# An antibody Fv against a MarR family regulator

The target is a bacterial transcriptional regulator of the MarR family, a group of largely helical DNA-binding proteins.

Target sequence: MTFALLGAAHAVEDRIEGALSPLGLSLPKLNVLSILVDNGKPLSLGELAQRLACVRSNVTQLVDRLEGDGLVRRESDPQDRRSVRAVVTDAGRERQHAGSIALSKVQEEVSQQLAGFDSMHVERALSALQ

The binder is an antibody Fv, made of heavy-chain (HC) and light-chain (LC) variable domains.

Starting design: VH: QVQLVQSGAEVKKPGASVKVSCKASGYSQLLKFIHWVRQAPGQGLEYMGWIQQLFGITNYAQKFQGRVTMTRDTSISTVYMEVRRLRSDDTAVYYCATWYDYSQVWGQGTLVTVSS VL: DIVMTQSPSSLSASVGDRVTITCRASQNISDDLHWYQHEPGKAPKLLIYAANNLAGGVTSRFSGSGSGTDFTLTISTLQPEDFATYYCLQNYNNSVTFGGGTKVDIK

A model of the two together, with the target as the first chain:
């Protein structure tokens, strides 16, 4: 059971990467874009780290890459000029939309491949490992 | 284009739990955050927290920490909000909403009545 | 938690009046202040986001101003459909808090 789950997880990750990489995205990059689009306003890197449930240094690297791609820009925090906030660009909004569609197609494909299983029961069982 | 459809009204006794569902239809909501807001009779709006559908990451308002649990089932584009150890002051209309690019979609609301 | 103090709690006005509603934050929240209209039996409707930006599909009779701790919603010429309860919402620094609301009633 354990190694079958690991193998399935890697296969799904590869499918997601295959769908997102032509868009210049990874799942972590898409998640950052989605947080910024949902928020609608600039977020500090600390706020982003909390929403991603990850360390600040990982967020800095993701924001650096997204800024280099023109999908995110940095701006000063009005309350602390030494602190920076990230905001999504118009290109970032468009890329987030395209990425979310690509991710949804992977989910639909996986659901079709698992047709005949009770997906609610399977997801409940898998959530017990989390 | 996008709709959020909530489960129906419920009547509960104090000490019980209630679980309200919120189903997204139309455009995919996998990466969107679902926010929960309630309004008790004669009271203002009260923010409860959010869940991100894809990874199930949650953030709860401090007042609700420890009593509220949000979960999701991504296969049917549905999130759930559960309030445990219900009290009479938990009687309210509960709303789910998505906040996307300052374009907001709200569910129709779910009345939960807690009565002895 | 950031406390939002909204005033007045209610007011009576006539069609055509200019209406002003205020919110004060317990700390500086920059421009992370949003205004909602709420009618009983309906979901809240976003009017103004980030202090002074008109939401899509919202009439230009509504405007917002302010930054930091003091914010104002203005209805320039009150219409029959504007009789509702209005709420401010702050979302500064992963905190989210509604104001107490302002009910606008017909005089």
């Amino acid at each position: 059971m354990t190694f079958a789950l690991l193998g399935a997880a890697h296969a799904v990750e590869d499918r997601i990467e295959g769908a997102l990489s032509p868009l210049g995205l990874s799942l972590p990059k898409l998640n950052v874009l989605s947080i910024l689009v949902d928020n609608g306003k600039p977020l500090s890197l600390g706020e982003l780290a909390q929403r991603l449930a990850c360390v600040r240094s990982n967020v800095t690297q993701l924001v650096d890459r997204l800024e280099g791609d023109g999908l995110v820009r940095r701006e000063s925090d009005p309350q602390d000029r030494r602190s920076v906030r990230a905001v999504v660009t118009d290109a970032g909004r468009e890329r987030q939309h395209a990425g979310s569609i690509a991710l949804s197609k992977v989910q639909e494909e996986v659901s079709q491949q698992l047709a005949g299983f009770d997906s609610m029961h399977v997801e409940r069982a898998l959530s017990a490992l989390q | 284009q996008v709709q959020l459809v909530q489960s129906g009204a419920e009547v509960k006794k104090p000490g019980a739990s209630v679980k309200v569902s919120c189903k997204a239809s139309g455009y995919s909501q996998l990466l969107k955050f679902i926010h929960w807001v309630r309004q008790a009779p004669g009271q203002g709006l009260e923010y409860m927290g959010w869940i991100q559908q894809l990874f199930g990451i949650t953030n709860y308002a401090q007042k609700f920490q420890g009593r509220v649990t949000m979960t999701r089932d991504t296969s049917i584009s549905t999130v759930y909000m559960e309030v445990r150890r219900l009290r009479s002051d938990d009687t309210a209309v509960y709303y789910c909403a998505t906040w996307y690019d300052y374009s907001q979609v709200w569910g129709q609301g779910t009345l939960v009545t807690v009565s002895s | 938690d950031i406390v939002m103090t909204q005033s007045p709690s209610s007011l009576s006005a006539s069609v055509g009046d200019r209406v002003t509603i205020t919110c004060r934050a317990s700390q500086n929240i920059s421009d992370d202040l949003h205004w909602y209209q709420h009618e009983p039996g309906k979901a809240p409707k976003l009017l103004i986001y980030a202090a002074n930006n008109l939401a899509g599909g919202v009439t230009s009779r509504f405007s917002g101003s302010g930054s930091g701790t003091d914010f104002t919603l203005t209805i320039s010429t009150l219409q029959p459909e504007d009789f509702a309860t209005y709420y401010c919402l702050q979302n500064y620094n992963n905190s989210v808090t509604f104001g107490g609301g302002t009910k606008v009633d017909i005089k």

The site on the target is mostly helical, with nonpolar residues such as Leu27, Leu30, Ile35 and Leu103 alongside charged ones such as Glu47, Arg51 and Arg93. It also includes a loop from Asp38 to Lys41, another bearing Gln79, and Arg85 on a strand.

All structures and binding effects here come from evaluating modelled interfaces, not from measurement. Numbering runs sequentially along each chain, and residues without an HC or LC label belong to the target. Each variant is made from, and compared with, the best design so far, called the incumbent.

## 1. HC S28W and LC N94H

With HC S28W and LC N94H together, computed binding goes down. HC Ser28 only grazes Ser104, whereas LC Asn94, in CDR-L3, hydrogen-bonds to Glu47, Gln50 and Arg51. The variant has no reliable pose, so its contacts are unknown. A histidine ring may fit that network poorly, but the bulky tryptophan could also be responsible.

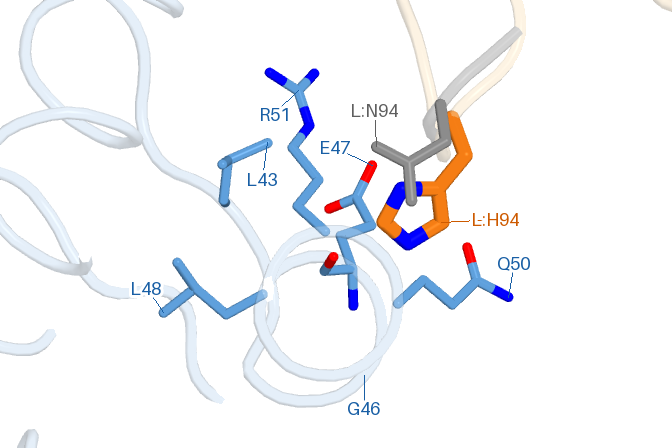
LC N94H is overlaid on the earlier pose near Glu47, Gln50 and Arg51, with the old side chain gray, the new one orange and target residues blue. The close-ups each come from a single predicted structure, whose polar contacts are dashed; some don't hold up in repeat predictions, and the text doesn't count them.

## 2. HC D101F and LC I29L

The predicted effect of HC D101F with LC I29L is negative. HC Asp101, in CDR-H3, forms a salt bridge with Arg93 and a backbone hydrogen bond with Val37, while LC Ile29 just brushes Gln79. Phenylalanine cannot keep the salt bridge, a plausible cost, although the substitutions are not separated and the model cannot place the variant with confidence.

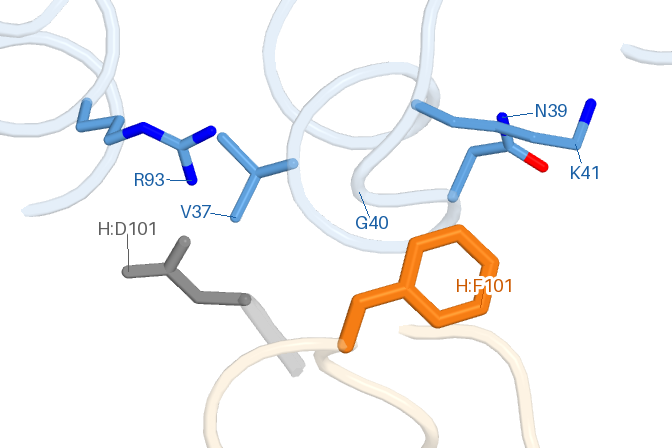
HC D101F is overlaid on the earlier pose near Val37 and Arg93.

## 3. HC L31P

HC L31P makes computed binding go down. This CDR-H1 leucine rests against Leu30, Ser34, Ser100 and Leu103, spanning two helical stretches of the target. Proline has less reach and restricts the backbone, either of which could explain why no dependable pose emerges.

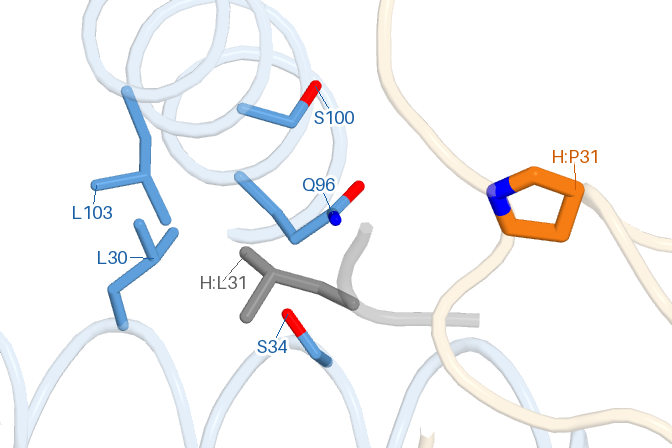
HC L31P is overlaid on the earlier pose among Leu30, Ser34, Ser100 and Leu103.

## 4. HC L31N and HC Q52H

Pairing HC L31N with HC Q52H has a negative predicted effect. Asparagine brings a polar amide to the leucine's partly nonpolar niche, and histidine replaces the CDR-H2 glutamine that hydrogen-bonds to Asn31. The pose is uncertain and neither change can be singled out. Still, this result and the proline one are both consistent with a need for leucine's packing.

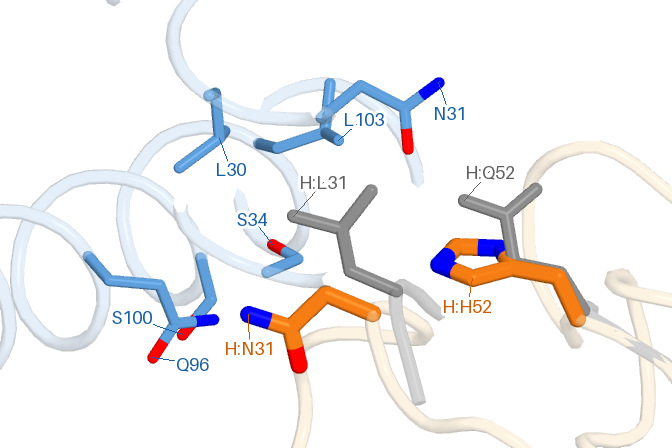
HC L31N and HC Q52H are overlaid on the earlier pose near Leu30, Asn31 and Leu103.

## 5. HC L54V

For HC L54V, computed binding goes down. HC Leu54, in CDR-H2, lies against Leu103, and the valine variant has no trustworthy pose. Valine is also nonpolar but is shorter and branches nearer the backbone, so shape appears to matter here.

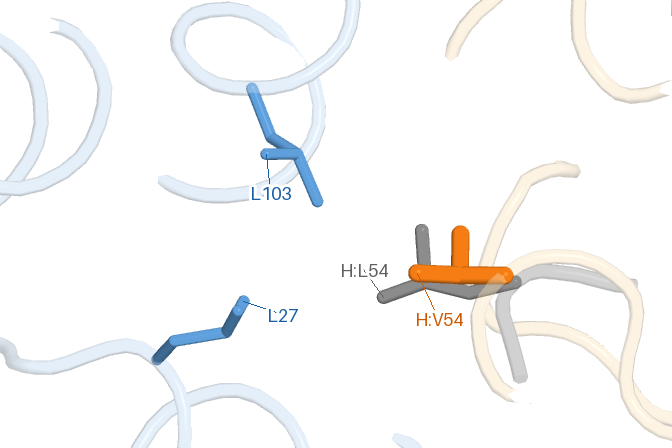
HC L54V is shown with Leu27 and Leu103.

## 6. HC L30D and HC Y100Q

The combination of HC L30D and HC Y100Q is negative in its predicted effect. HC Leu30 packs against Leu103 and Gln107, while HC Tyr100 contacts Val37 and hydrogen-bonds to Gln96. Both substitutions give up nonpolar surface, and aspartate would put a charge near Leu103. Either could contribute, and the model offers no firm arrangement to inspect.

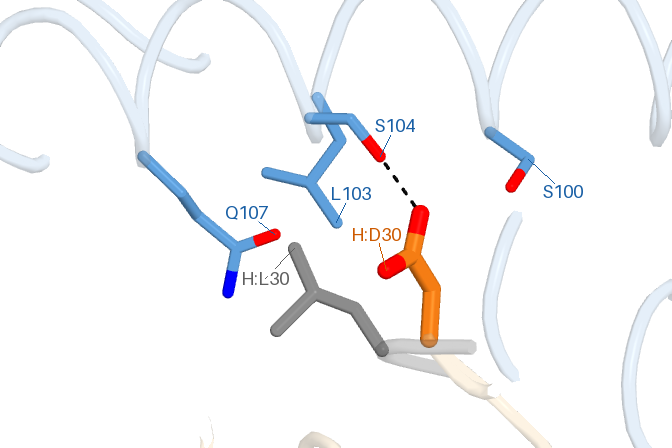
HC L30D is shown near Leu103, Ser104 and Gln107.

## 7. LC N93W

Computed binding goes down with LC N93W. LC Asn93 hydrogen-bonds to Glu47 through its backbone, which tryptophan could in principle do too. The variant's pose is unresolved, but the large indole may crowd this polar patch or distort CDR-L3.

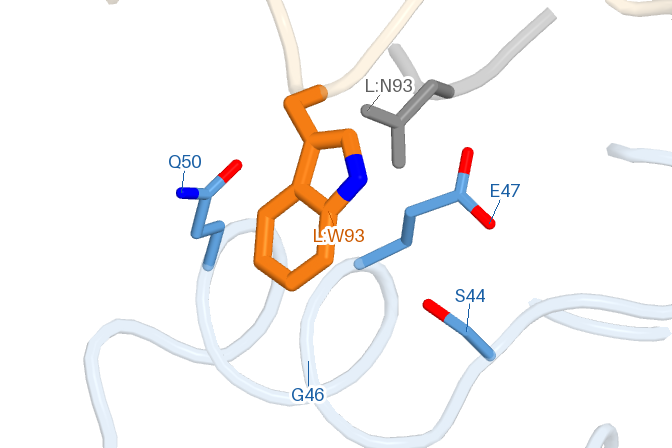
LC N93W is shown near Gly46, Glu47 and Gln50.

## 8. LC N91S

LC N91S has a negative predicted effect. LC Asn91 lies along Lys41 and hydrogen-bonds to it through the backbone. No convincing pose is found with serine, which stays polar but may be too small to supply the same fit.

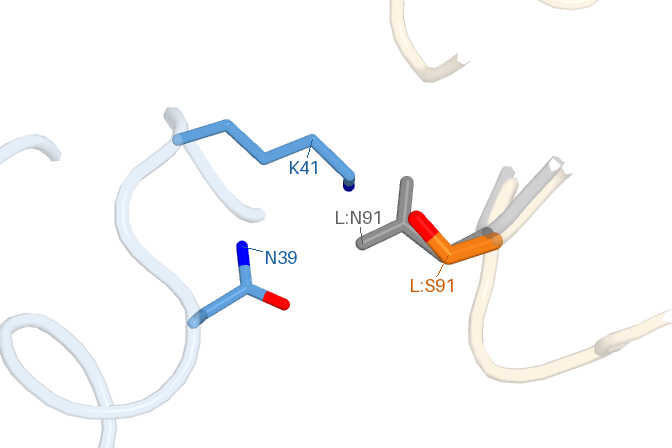
LC N91S is overlaid on the earlier pose beside Asn39 and Lys41.

## 9. LC S95T

With LC S95T, computed binding goes up. Neither serine nor threonine makes a persistent target contact, and the hydrogen bond from HC Ser75 to Ser119 is lost, so the contacts do not explain the gain. The added methyl group might steady CDR-L3. This variant becomes the incumbent.

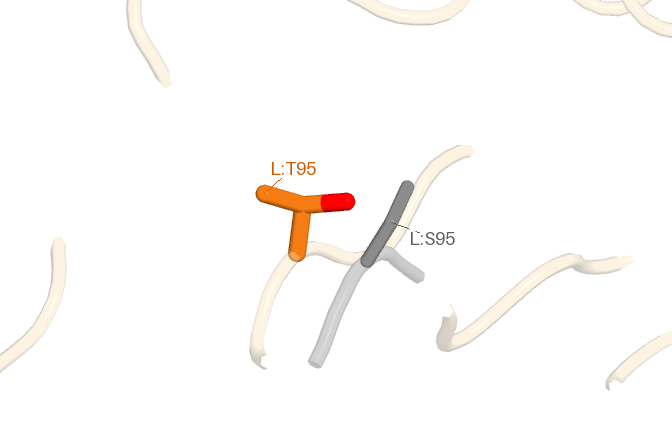
LC S95T is shown, with no target residue close enough to draw.

## 10. HC Y27F

The predicted effect of HC Y27F is strongly positive. HC Tyr27 touches His97 and Ile101 in the starting model, but has no lasting target contact in the incumbent, and neither does phenylalanine.

The differences lie elsewhere. HC Leu31 gains packing against Ser100, HC Trp99 meets Asp38, and HC Ser75 recovers its bond to Ser119. Meanwhile HC Ile57 loses contact with Ala53, and HC Tyr102 with Gly40. Removing the hydroxyl may let CDR-H1 settle differently, an indirect effect. The substitution is carried forward alongside LC S95T.

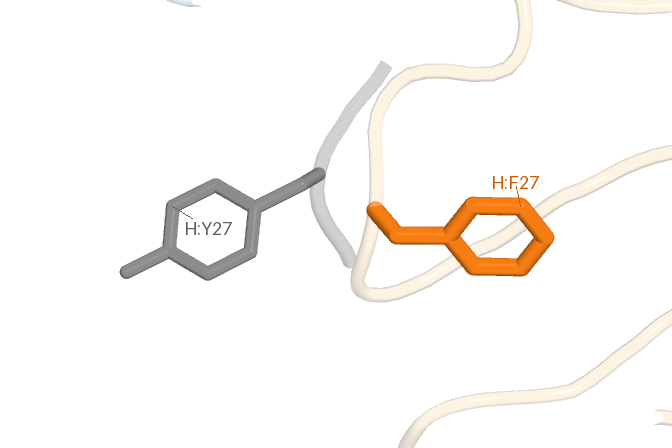
HC Y27F is shown, with no target residue within drawing range.

## 11. HC I57N and LC D31E

HC I57N together with LC D31E makes computed binding go up. HC Ile57 only skims Arg51, Leu52 and Ala53, whereas asparagine hydrogen-bonds to the Arg51 backbone. LC Asp31 has a marginal contact with Pro78, and glutamate has no consistent partner. Elsewhere, LC His34 and LC Ala50 gain packing against Lys41, and LC Asn91 bonds to the Asn39 backbone.

Trading a loose nonpolar contact for a hydrogen bond is an attractive explanation, but neither substitution is tested alone. Both join the incumbent.

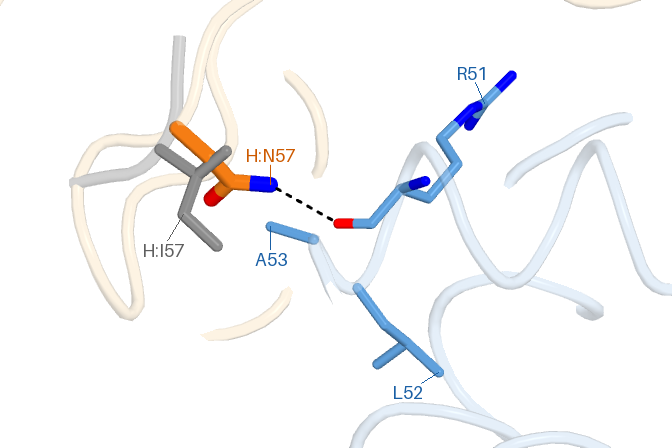
HC I57N is shown beside Arg51, Leu52 and Ala53.

## 12. HC L54Q

For HC L54Q, computed binding goes down sharply. In the incumbent, HC Leu54 only lightly touches Leu27, Asn31 and Leu103, and glutamine holds no stable contact. Packing is also lost between HC Leu31 and Ser100, LC His34 and Lys41, and LC Asn94 and Gln50. The leucine may therefore help seat the whole Fv.

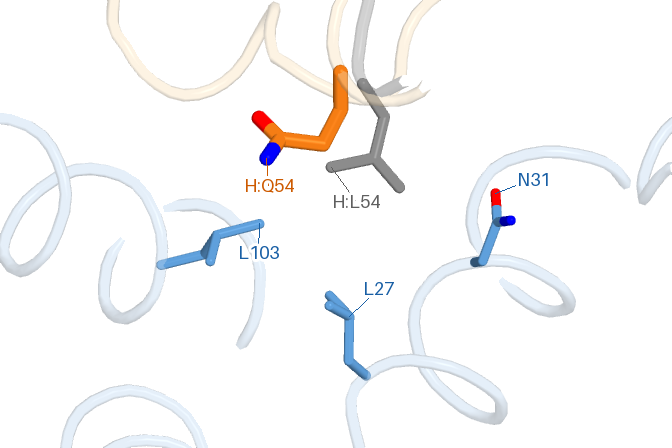
HC L54Q is shown with Leu27, Asn31 and Leu103.

## 13. HC L54N

HC L54N has a strongly negative predicted effect. Asparagine resembles leucine in shape but would present an amide to Leu27 and Leu103, and the variant cannot be positioned reliably. With valine and glutamine also unfavorable, the position seems to need both leucine's reach and its nonpolar character.

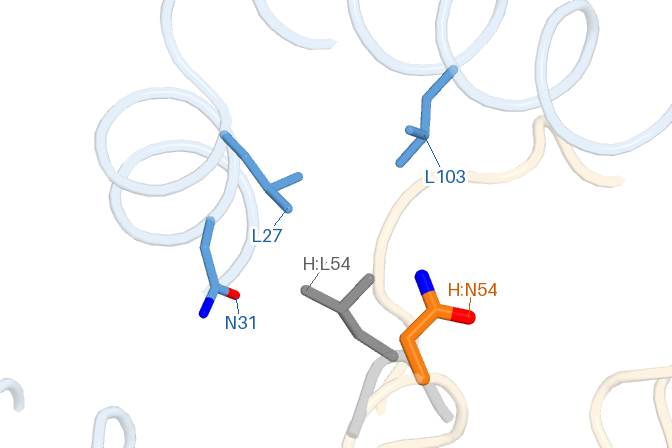
HC L54N is overlaid on the earlier pose near Leu27, Asn31 and Leu103.

## 14. LC D32L and LC N91H

When LC D32L is combined with LC N91H, computed binding goes down steeply. LC Asp32 forms salt bridges with Lys41 and Arg85, despite lying near the like-charged Glu47. LC Asn91 contacts both Asn39 and Lys41. Leucine removes the charge pairing, and histidine, like serine earlier, may not reproduce asparagine's fit. The pose is indeterminate, and the loss cannot be divided between the two.

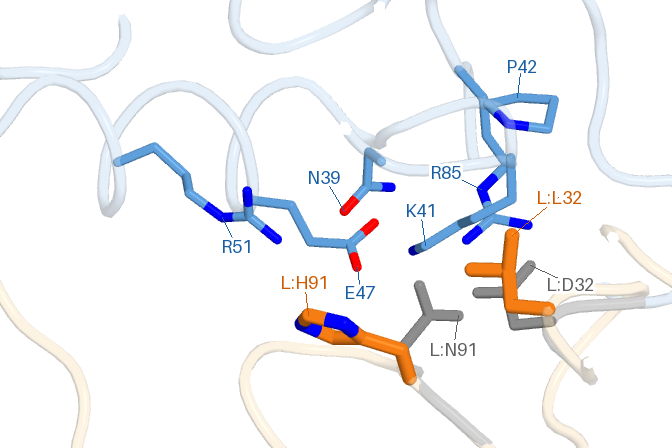
LC D32L and LC N91H are overlaid on the earlier pose near Asn39, Lys41, Glu47 and Arg85.

## The resulting design

The best design overall is variant 11, carrying HC Y27F, HC I57N, LC D31E and LC S95T. Its computed binding is far above that of the starting design, and its interface is modelled with confidence.

Final design: VH: QVQLVQSGAEVKKPGASVKVSCKASGFSQLLKFIHWVRQAPGQGLEYMGWIQQLFGNTNYAQKFQGRVTMTRDTSISTVYMEVRRLRSDDTAVYYCATWYDYSQVWGQGTLVTVSS VL: DIVMTQSPSSLSASVGDRVTITCRASQNISEDLHWYQHEPGKAPKLLIYAANNLAGGVTSRFSGSGSGTDFTLTISTLQPEDFATYYCLQNYNNTVTFGGGTKVDIK

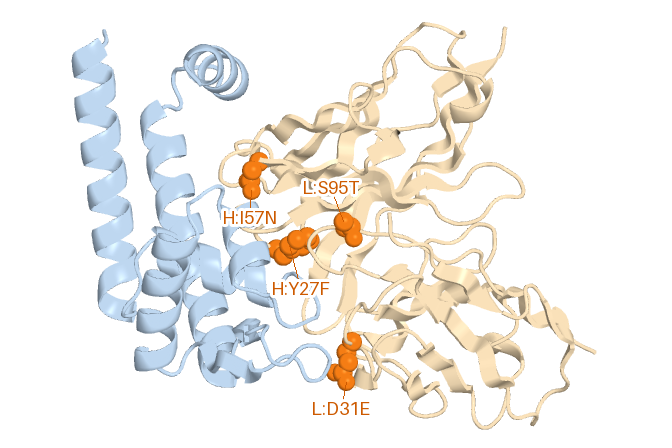
The final complex has the target in pale blue, the binder in pale orange and side chains that differ from the start as orange spheres.

## What this target wants from a binder

Around Leu103, the predictions favor leucines at HC 31 and HC 54 and, on evidence from a paired substitution only, at HC 30. Around Lys41 and Glu47, they favor an acidic LC Asp32 and compact amides at LC 91, 93 and 94, although LC 32 and 94 are likewise changed only in pairs.

The final model also pairs HC Lys32 with Asp38, lays HC Trp99 against the Asp38–Gly40 loop, and flanks Arg51 with HC Phe33, HC Trp50 and HC Asn57. Of these positions, only HC 57 is varied. Away from direct contact, the predictions favor phenylalanine at HC 27 and threonine at LC 95.

They argue against shortening the HC leucines or making them polar, putting bulky rings into the CDR-L3 asparagine positions, and removing the charge that faces Lys41 and Arg85.